Target, a NIPSNAP domain-containing protein from Microbacteriaceae: MSDAGETRTIQLRRYELMDGVLDDFLAWFPARIVPAREAHGFRIEFAYADREVNEFVWAVSTAGDADAFAEVERAYLASPERDAAFAGEPQRVAVQHVRLVERIV

Starting nanobody (VHH): QVQLVESGGGLVQPGGSLRLSCVASGFTSSTLILINMGWFRQAPGKEREGLSLIDVDNGGGTSYSDSVKGRFTISRDNAKNTVYLQMNSLKPEDTAVYYCVANVADGVYEDNYWGQGTQVTVSS

Predicted starting complex, target first:
């Protein structure tokens, strides 16, 4: 049961992928990215592939406000865990939109 | 404000080569970080096609669409915030407007910026 007073900050990430990489992305993402994010205190809110338009939409959150989120994100982006997750991987994300969002339900 | 300027397009015969350049500028705030760059193209009546991407922050990967793999090479000059697309063995189906794209982070937000495009025409 979550604390009714707990604040979380949620970041929505929407990706258009390069052609032909979706299956490799979907194998790589849960194997490498999810554990790396979770090791840094992120919660994966959802992660969905839209095969019809070759897009991937997912969201992560941390406890606290946007400033707290930004500090966790900064540490993760510079981390050896993230570097290891991307080691030897081609760049698959062609267009991305990354925004903080508000939970409604 | 971030701006991208492409150059190097033009008319070339089939089998020829061109080299496109894209310069990213306008990083006036220390919170703006260039994350990656790449090239797309769009021919009349067709959807935009991603061609090649390159990470700018580390030894991260490049990528190529199957339509250009082996013929096109992406590279960059970190000192100039410049990316290049070397296009060899050009074919009439490579005729398109070529766009440079950059992903730029500003704090917890990320967005893509696009250049104005440069025309490449492959015809005899």
């Amino acid at each position: 049961m979550s604390d009714a007073g707990e604040t979380r900050t949620i970041q929505l990430r929407r990706y258009e992928l390069m052609d032909g990489v979706l299956d490799d992305f979907l194998a790589w993402f849960p194997a490498r990215i999810v554990p790396a994010r979770e090791a840094h205190g992120f919660r994966i809110e959802f992660a969905y592939a839209d095969r019809e338009v070759n897009e991937f939409v997912w969201a992560v959150s941390t406890a606290g406000d946007a400033d707290a989120f930004a500090e966790v994100e900064r540490a993760y982006l510079a981390s050896p865990e993230r570097d290891a997750a991307f080691a030897g991987e081609p760049q698959r994300v062609a267009v991305q939109h990354v925004r903080l969002v508000e939970r409604i339900v | 404000q971030v701006q991208l300027v492409e150059s190097g397009g033009g008319l070339v015969q089939p089998g020829g080569s061109l080299r496109l350049s894209c310069v990213a500028s306008g990083f006036t705030s220390s919170t703006l970080i260039l994350i990656n760059m790449g090239w797309f193209r769009q021919a009349p009546g067709k959807e935009r096609e991603g061609l090649s991407l390159i990470d700018v922050d580390n030894g991260g990967g490049t990528s190529y669409s199957d339509s250009v793999k082996g013929r096109f090479t992406i590279s960059r000059d970190n000192a100039k915030n410049t990316v290049y697309l070397q296009m060899n063995s050009l074919k009439p189906e490579d005729t398109a407007v070529y766009y440079c794209v950059a992903n730029v982070a500003d704090g917890v937000y990320e967005d893509n910026y696009w250049g104005q495009g440069t025309q490449v025409t492959v015809s005899s």

The site centred on the target's V93–L100 stretch, mostly strand, and the loop leading into it through P90 and Q91. Around it lay target Q11, R13, E16 and M18, and helical residues including F69, A70, L77, R82 and F86. The binder's CDR3 ran along the strand, CDR2 met target Q91, and framework residues covered target A94 and V95.

Every structure and effect described here came from computation, not measurement. Residues are numbered sequentially along each chain, not by an antibody scheme. Each candidate was made from the best design so far, called the template, and compared with it. All changes were in the binder.

## Candidate 1: CDR3 positions 109 and 110

With Y109->N and E110->Q together, computed binding went down. The tyrosine had rested against target R99 and L100, whereas asparagine reached only R99. Glutamine kept the backbone hydrogen bond to target V98 but lost the glutamate's salt bridge to target R13. Either loss could have mattered, and this pair did not separate them.

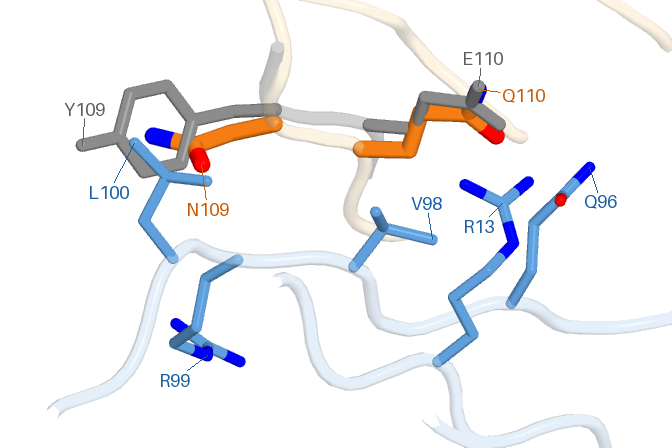
Y109->N and E110->Q near target R13, V98, R99 and L100, with old side chains gray, new ones orange and target residues blue. Throughout, dashed lines are the polar contacts of just the one model drawn; the description keeps to bonds found in a majority of the models.

## Candidate 2: CDR2 position 61

G61->Y came out behind in the prediction. Glycine had only grazed target E89 and Q91. Tyrosine lay against target A87 and G88 and hydrogen-bonded to the G88 backbone. The added contact did not pay, perhaps because so large a ring was awkward beside this loop.

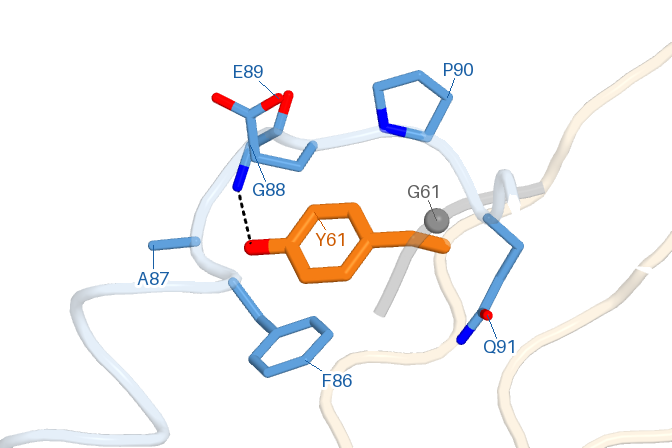
G61->Y beside target residues F86 through Q91.

## Candidate 3: CDR2 position 62

T62->Y was predicted to be neutral. Glancing contact with target P90 and Q91 gave way to a hydrogen bond between the backbones of binder position 62 and target Q91. Such a bond does not use the side chain, so the ring apparently offered little.

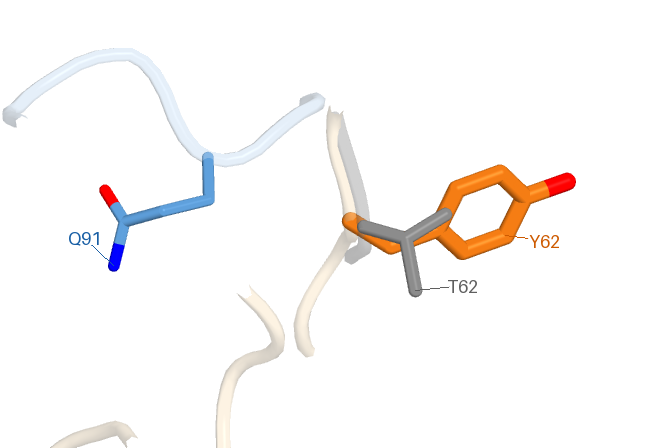
T62->Y with target Q91.

## Candidate 4: CDR2 position 53

Computed binding held about level with L53->I. Leucine had touched target M18, Q91 and A94, and isoleucine retained Q91 and A94. A hydrophobic side chain of the same size seemed sufficient, even without reaching M18.

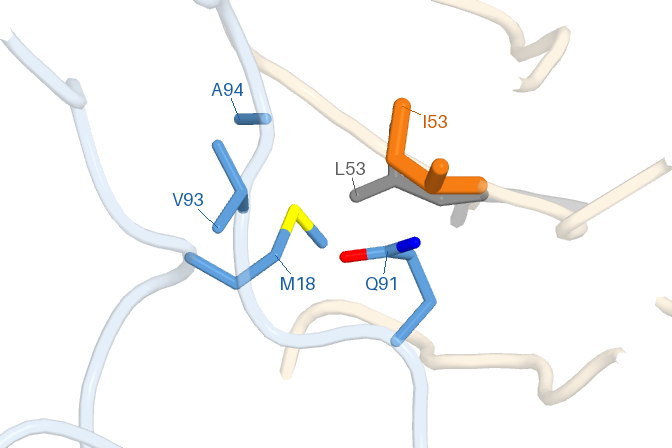
L53->I among target M18, Q91, V93 and A94.

## Candidate 5: CDR1 position 33

I33->T was predicted to bind better, and this candidate became the template. Neither isoleucine nor the smaller, more polar threonine made lasting contact with the target, so the contacts did not explain the gain.

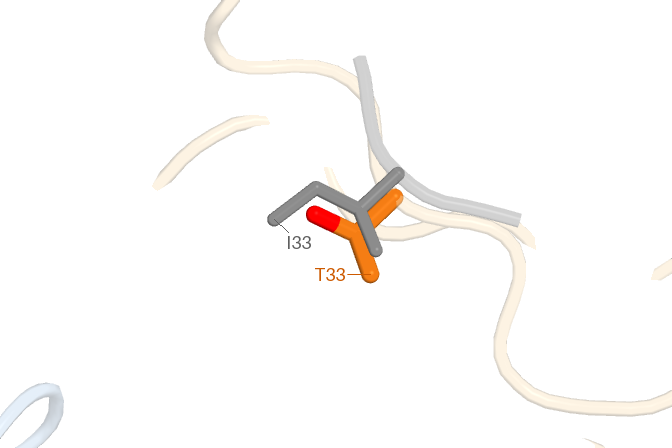
I33->T, with no target residue near enough to draw.

## Candidate 6: CDR3 position 110

E110->S left predicted binding about the same. Serine gave up the salt bridge to target R13 but kept both the packing and the backbone hydrogen bond with target V98. The charge therefore looked dispensable. This pointed toward Y109->N as the costly change in candidate 1, although neither change there was tested alone.

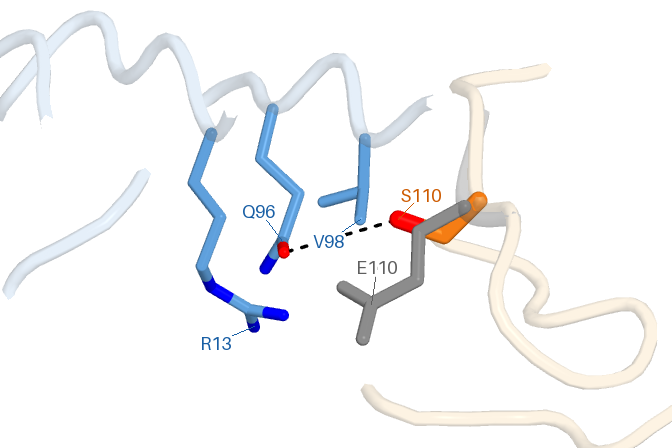
E110->S with target R13, Q96 and V98.

## Candidate 7: CDR2 position 58

N58->F came out roughly even in the prediction. Asparagine had brushed target F86, and phenylalanine found no consistent partner. Placing an aromatic ring near another was not enough to make them stack.

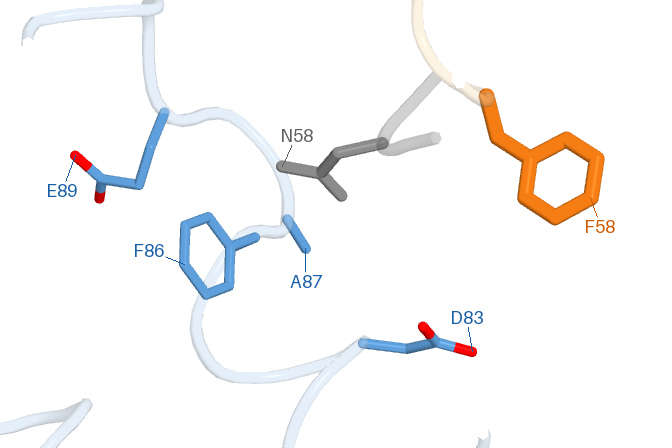
N58->F near target D83, F86, A87 and E89.

## Candidate 8: CDR3 position 108

After V108->F, predicted binding was far weaker. Valine had nestled against target F69, A70 and L100 while its backbone hydrogen-bonded to target Q11. Phenylalanine touched target A66, A70 and L100, losing F69 and the Q11 bond. The ring was probably too bulky to sit on this hydrophobic patch with the backbone in place.

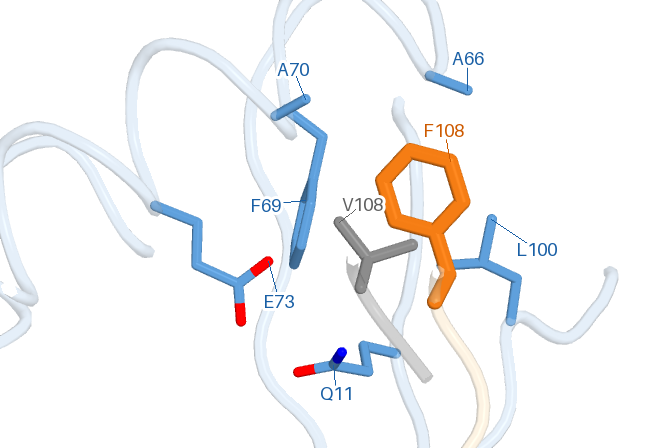
V108->F among target Q11, A66, F69, A70 and L100.

## Candidate 9: CDR3 position 111

D111->K was predicted to be strongly deleterious. Aspartate had formed a hydrogen bond with target H97 and a salt bridge with target R99. The lysine variant could not be placed reliably on the target, so its contacts were unknown. Repulsion from R99 was a plausible cause.

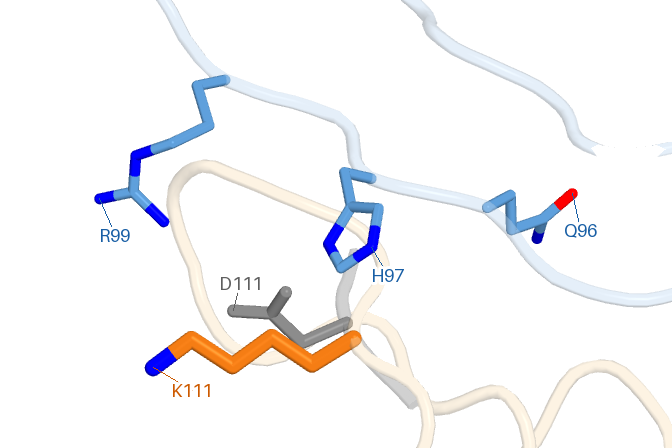
D111->K laid onto the template's pose, near target Q96, H97 and R99.

## Candidate 10: CDR3 position 111

With D111->R, computed binding went down sharply. Again no dependable complex emerged to compare with the aspartate's bonds to target H97 and R99. That two differently shaped cations behaved alike suggested that positive charge was the difficulty.

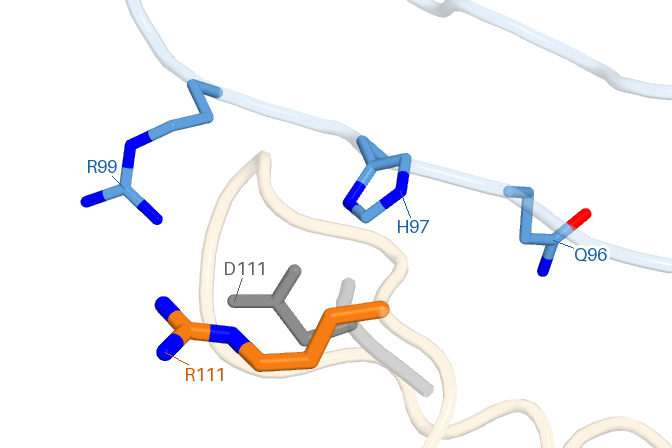
D111->R overlaid on the template's pose, with target Q96, H97 and R99.

## Candidate 11: CDR2 position 57

D57->S made little difference to computed binding. Neither residue engaged the target steadily. Nearby, binder T62 gained a backbone hydrogen bond with target Q91, which, as in candidate 3, came with no evident benefit.

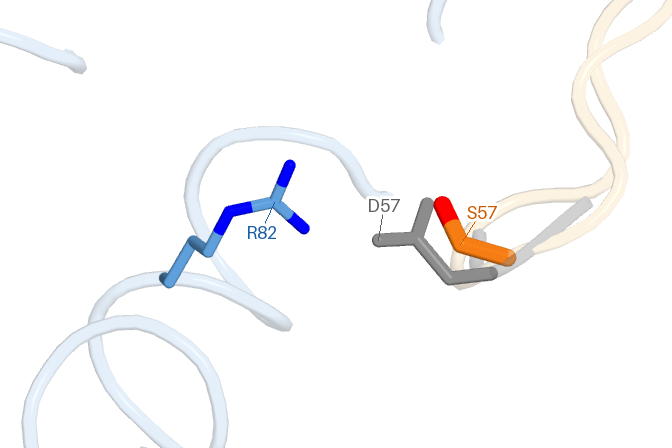
D57->S with target R82.

## Candidate 12: CDR3 position 109

Y109->G came out far behind in the prediction. Packing against target R99 and L100 dwindled to faint contact with target Q11 and V98, and the binder shifted. Binder R48 lost its salt bridge to target E16, binder L53 left target A94, and binder V108 left target F69. The tyrosine seemed to help position the whole interface, though glycine's flexibility may also have contributed.

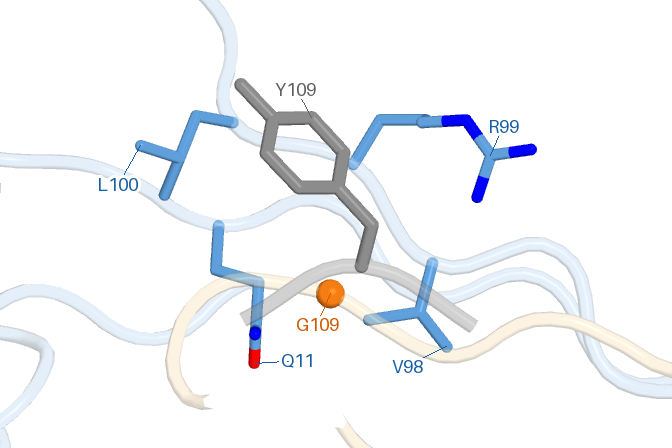
Y109->G near target Q11, V98, R99 and L100.

## Candidate 13: CDR3 position 109

The Y109->W candidate was predicted to bind much worse. Tryptophan only skimmed target Q11, V98 and R99, without reproducing the tyrosine's fit against R99 and L100. Aromatic character alone appeared insufficient, and the ring's size and shape probably mattered.

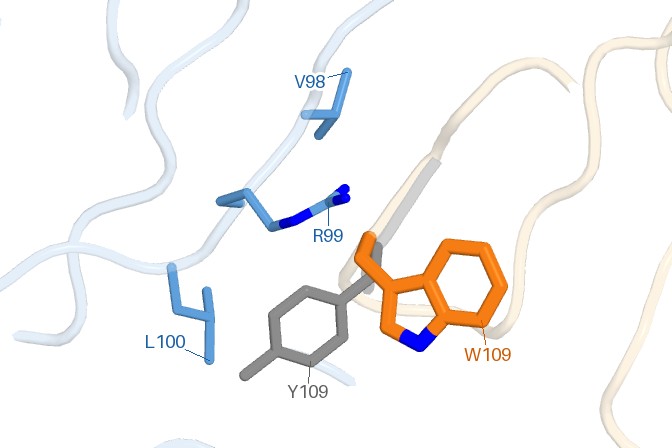
Y109->W beside target V98, R99 and L100.

## Candidate 14: CDR3 positions 106 and 109

Combining D106->F with Y109->R made predicted binding much weaker. Position 106 had no lasting target contact before or after. Arginine at 109 lost the packing on target R99 and L100 and scarcely reached target V98, while binder E49 came near the similarly charged target D19. The other variants at 109 made it the likelier cause, but the changes were not separated.

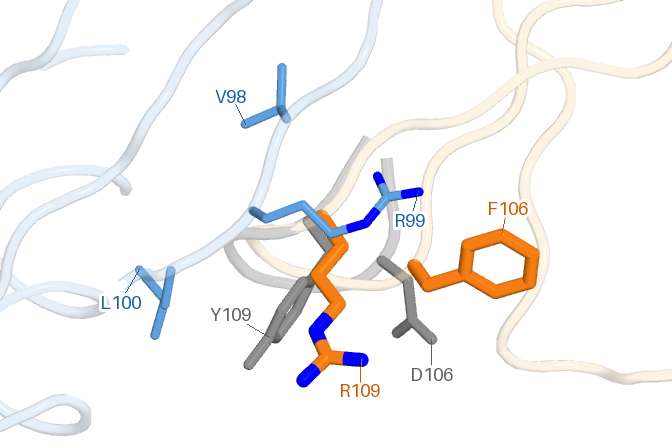
D106->F and Y109->R with target V98, R99 and L100.

## Candidate 15: CDR2 position 61

Computed binding went up with G61->A, which joined T33 in the template. Where glycine had hardly met target Q91, alanine settled against target P90, and binder T62 gained its backbone bond to Q91. That bond had appeared in neutral candidates too, so the methyl group's fit, or a less flexible loop, was the likelier explanation. Given the tyrosine result, this spot seemed to suit a small side chain.

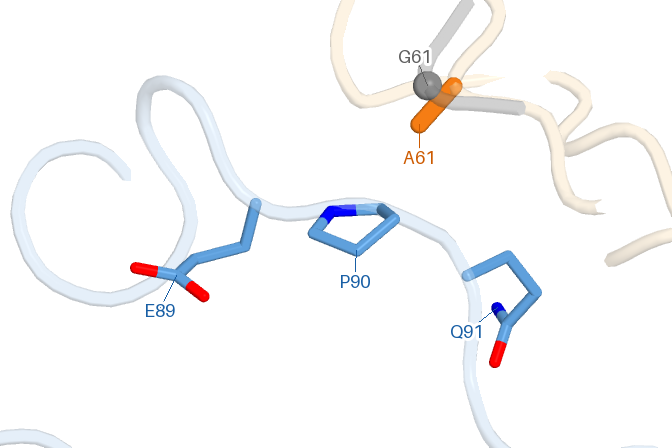
G61->A beside target E89, P90 and Q91.

## Candidate 16: CDR1 position 36 and CDR3 position 105

N36->V with A105->R came out ahead in the prediction, and both were carried forward. Asparagine had lightly touched target Q91, V93 and Q96, whereas valine packed against Q91. Arginine reached target L77, where alanine had made no steady contact, but brought its charge close to target R82.

Elsewhere, binder D55 stopped packing against target Q91, and binder N112 lost a hydrogen bond to target H97. The new packing may have outweighed these costs, but neither change could be credited alone.

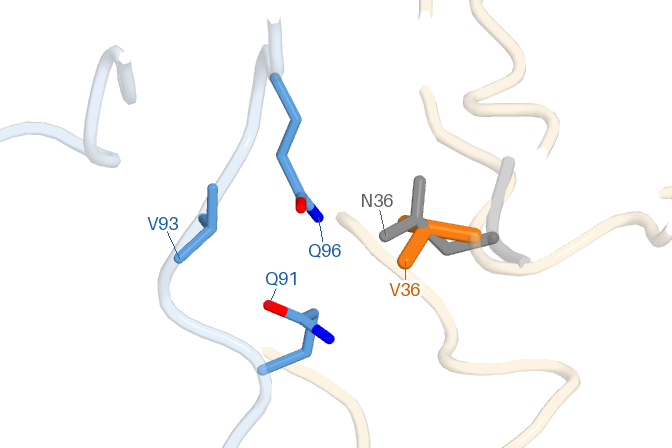
N36->V with target Q91, V93 and Q96.

## Candidate 17: CDR2 positions 53 and 58

L53->Q plus N58->D was predicted to be highly deleterious, and gave no trustworthy bound structure. In the template, leucine lay against target M18, Q91 and A94, while asparagine now hydrogen-bonded to target R82 and rested on target F86. A polar amide may have suited the largely hydrophobic leucine site poorly, unlike the earlier isoleucine. A new charge beside F86 could also have been costly.

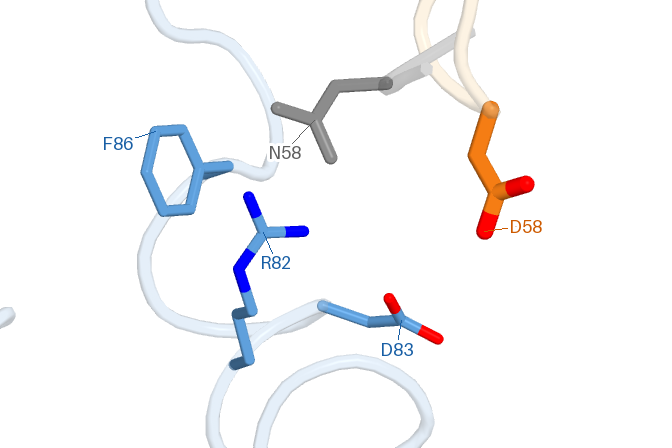
N58->D laid onto the template's pose, near target R82, D83 and F86.

## Candidate 18: CDR3 position 108

Predicted binding was weaker with V108->R. Arginine kept the backbone bond to target Q11 and contact with target L100, but traded target F69 and A70 for A66 and a salt bridge to D67. Binder E110 also came close to the negative target E73. The salt bridge apparently could not replace valine's compact fit, though retaining the Q11 bond may explain why the drop was milder than with phenylalanine.

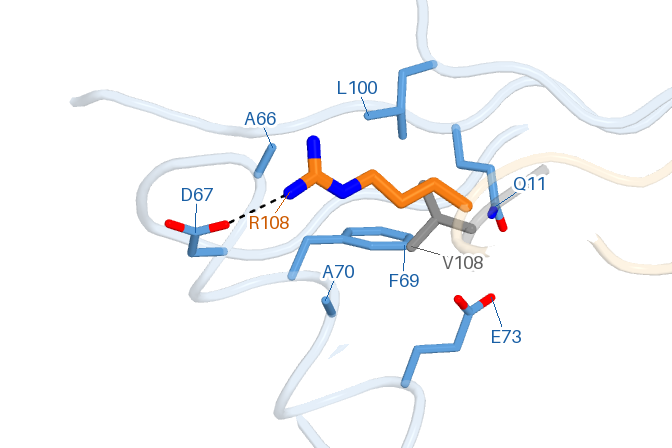
V108->R among target Q11, A66, D67, F69, A70 and L100.

## Candidate 19: CDR3 position 111

D111->W was predicted to be neutral and was not kept. In this template, aspartate hydrogen-bonded to target H97 without the earlier R99 salt bridge. Tryptophan made only marginal contact with target Q96 and H97. Binder N103 gained a hydrogen bond to the target A94 backbone and binder E110 engaged target Q96, while binder N58 lost its bond to target R82. Tolerance of so large a residue suggested that charge, more than bulk, had hurt lysine and arginine.

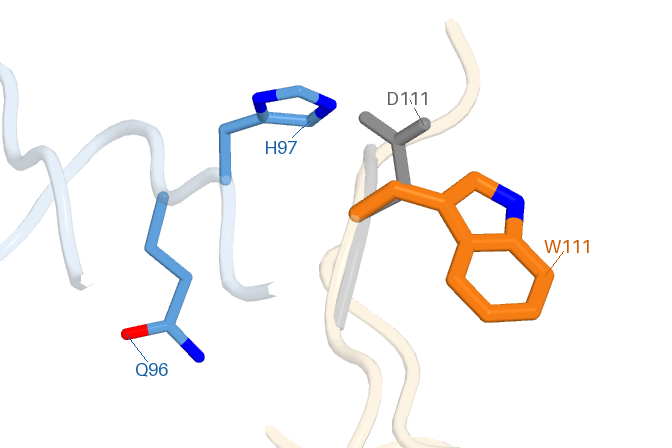
D111->W with target Q96 and H97.

## The final design

The best design overall was candidate 16: QVQLVESGGGLVQPGGSLRLSCVASGFTSSTLTLIVMGWFRQAPGKEREGLSLIDVDNGGATSYSDSVKGRFTISRDNAKNTVYLQMNSLKPEDTAVYYCVANVRDGVYEDNYWGQGTQVTVSS

It carried I33->T, N36->V, G61->A and A105->R. It was predicted to bind far better than the starting nanobody, and its interface was modelled with confidence.

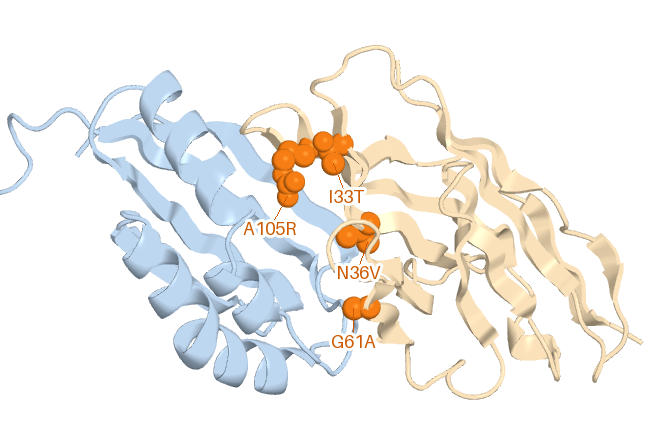
The final complex, with the target pale blue, the binder pale orange and side chains that differ from the start as orange spheres.

## What the predictions favored

In CDR3, the predictions favored a compact valine at 108 against target F69, A70 and L100, and tyrosine at 109 against target R99. Position 110 paired its backbone with target V98 and accepted glutamate or serine. Position 111 accepted aspartate or tryptophan.

Around the target's Q91 loop, they favored an aliphatic residue at binder 53 and a small alanine at 61, against target P90. Binder V36 and R105 helped as a pair, and T33 helped without steady contact. Binder F40 and W114 covered target A94 and V95, binder R48 paired with target E16, and binder D55 and S63 hydrogen-bonded to target Q91, though none of these was varied.

The predictions argued against bulky residues at binder 61 or 108, replacing Y109, positive charge at 111, and Q53 combined with D58. Overall, they favored preserving the close fit of CDR3 and adding modest packing around it.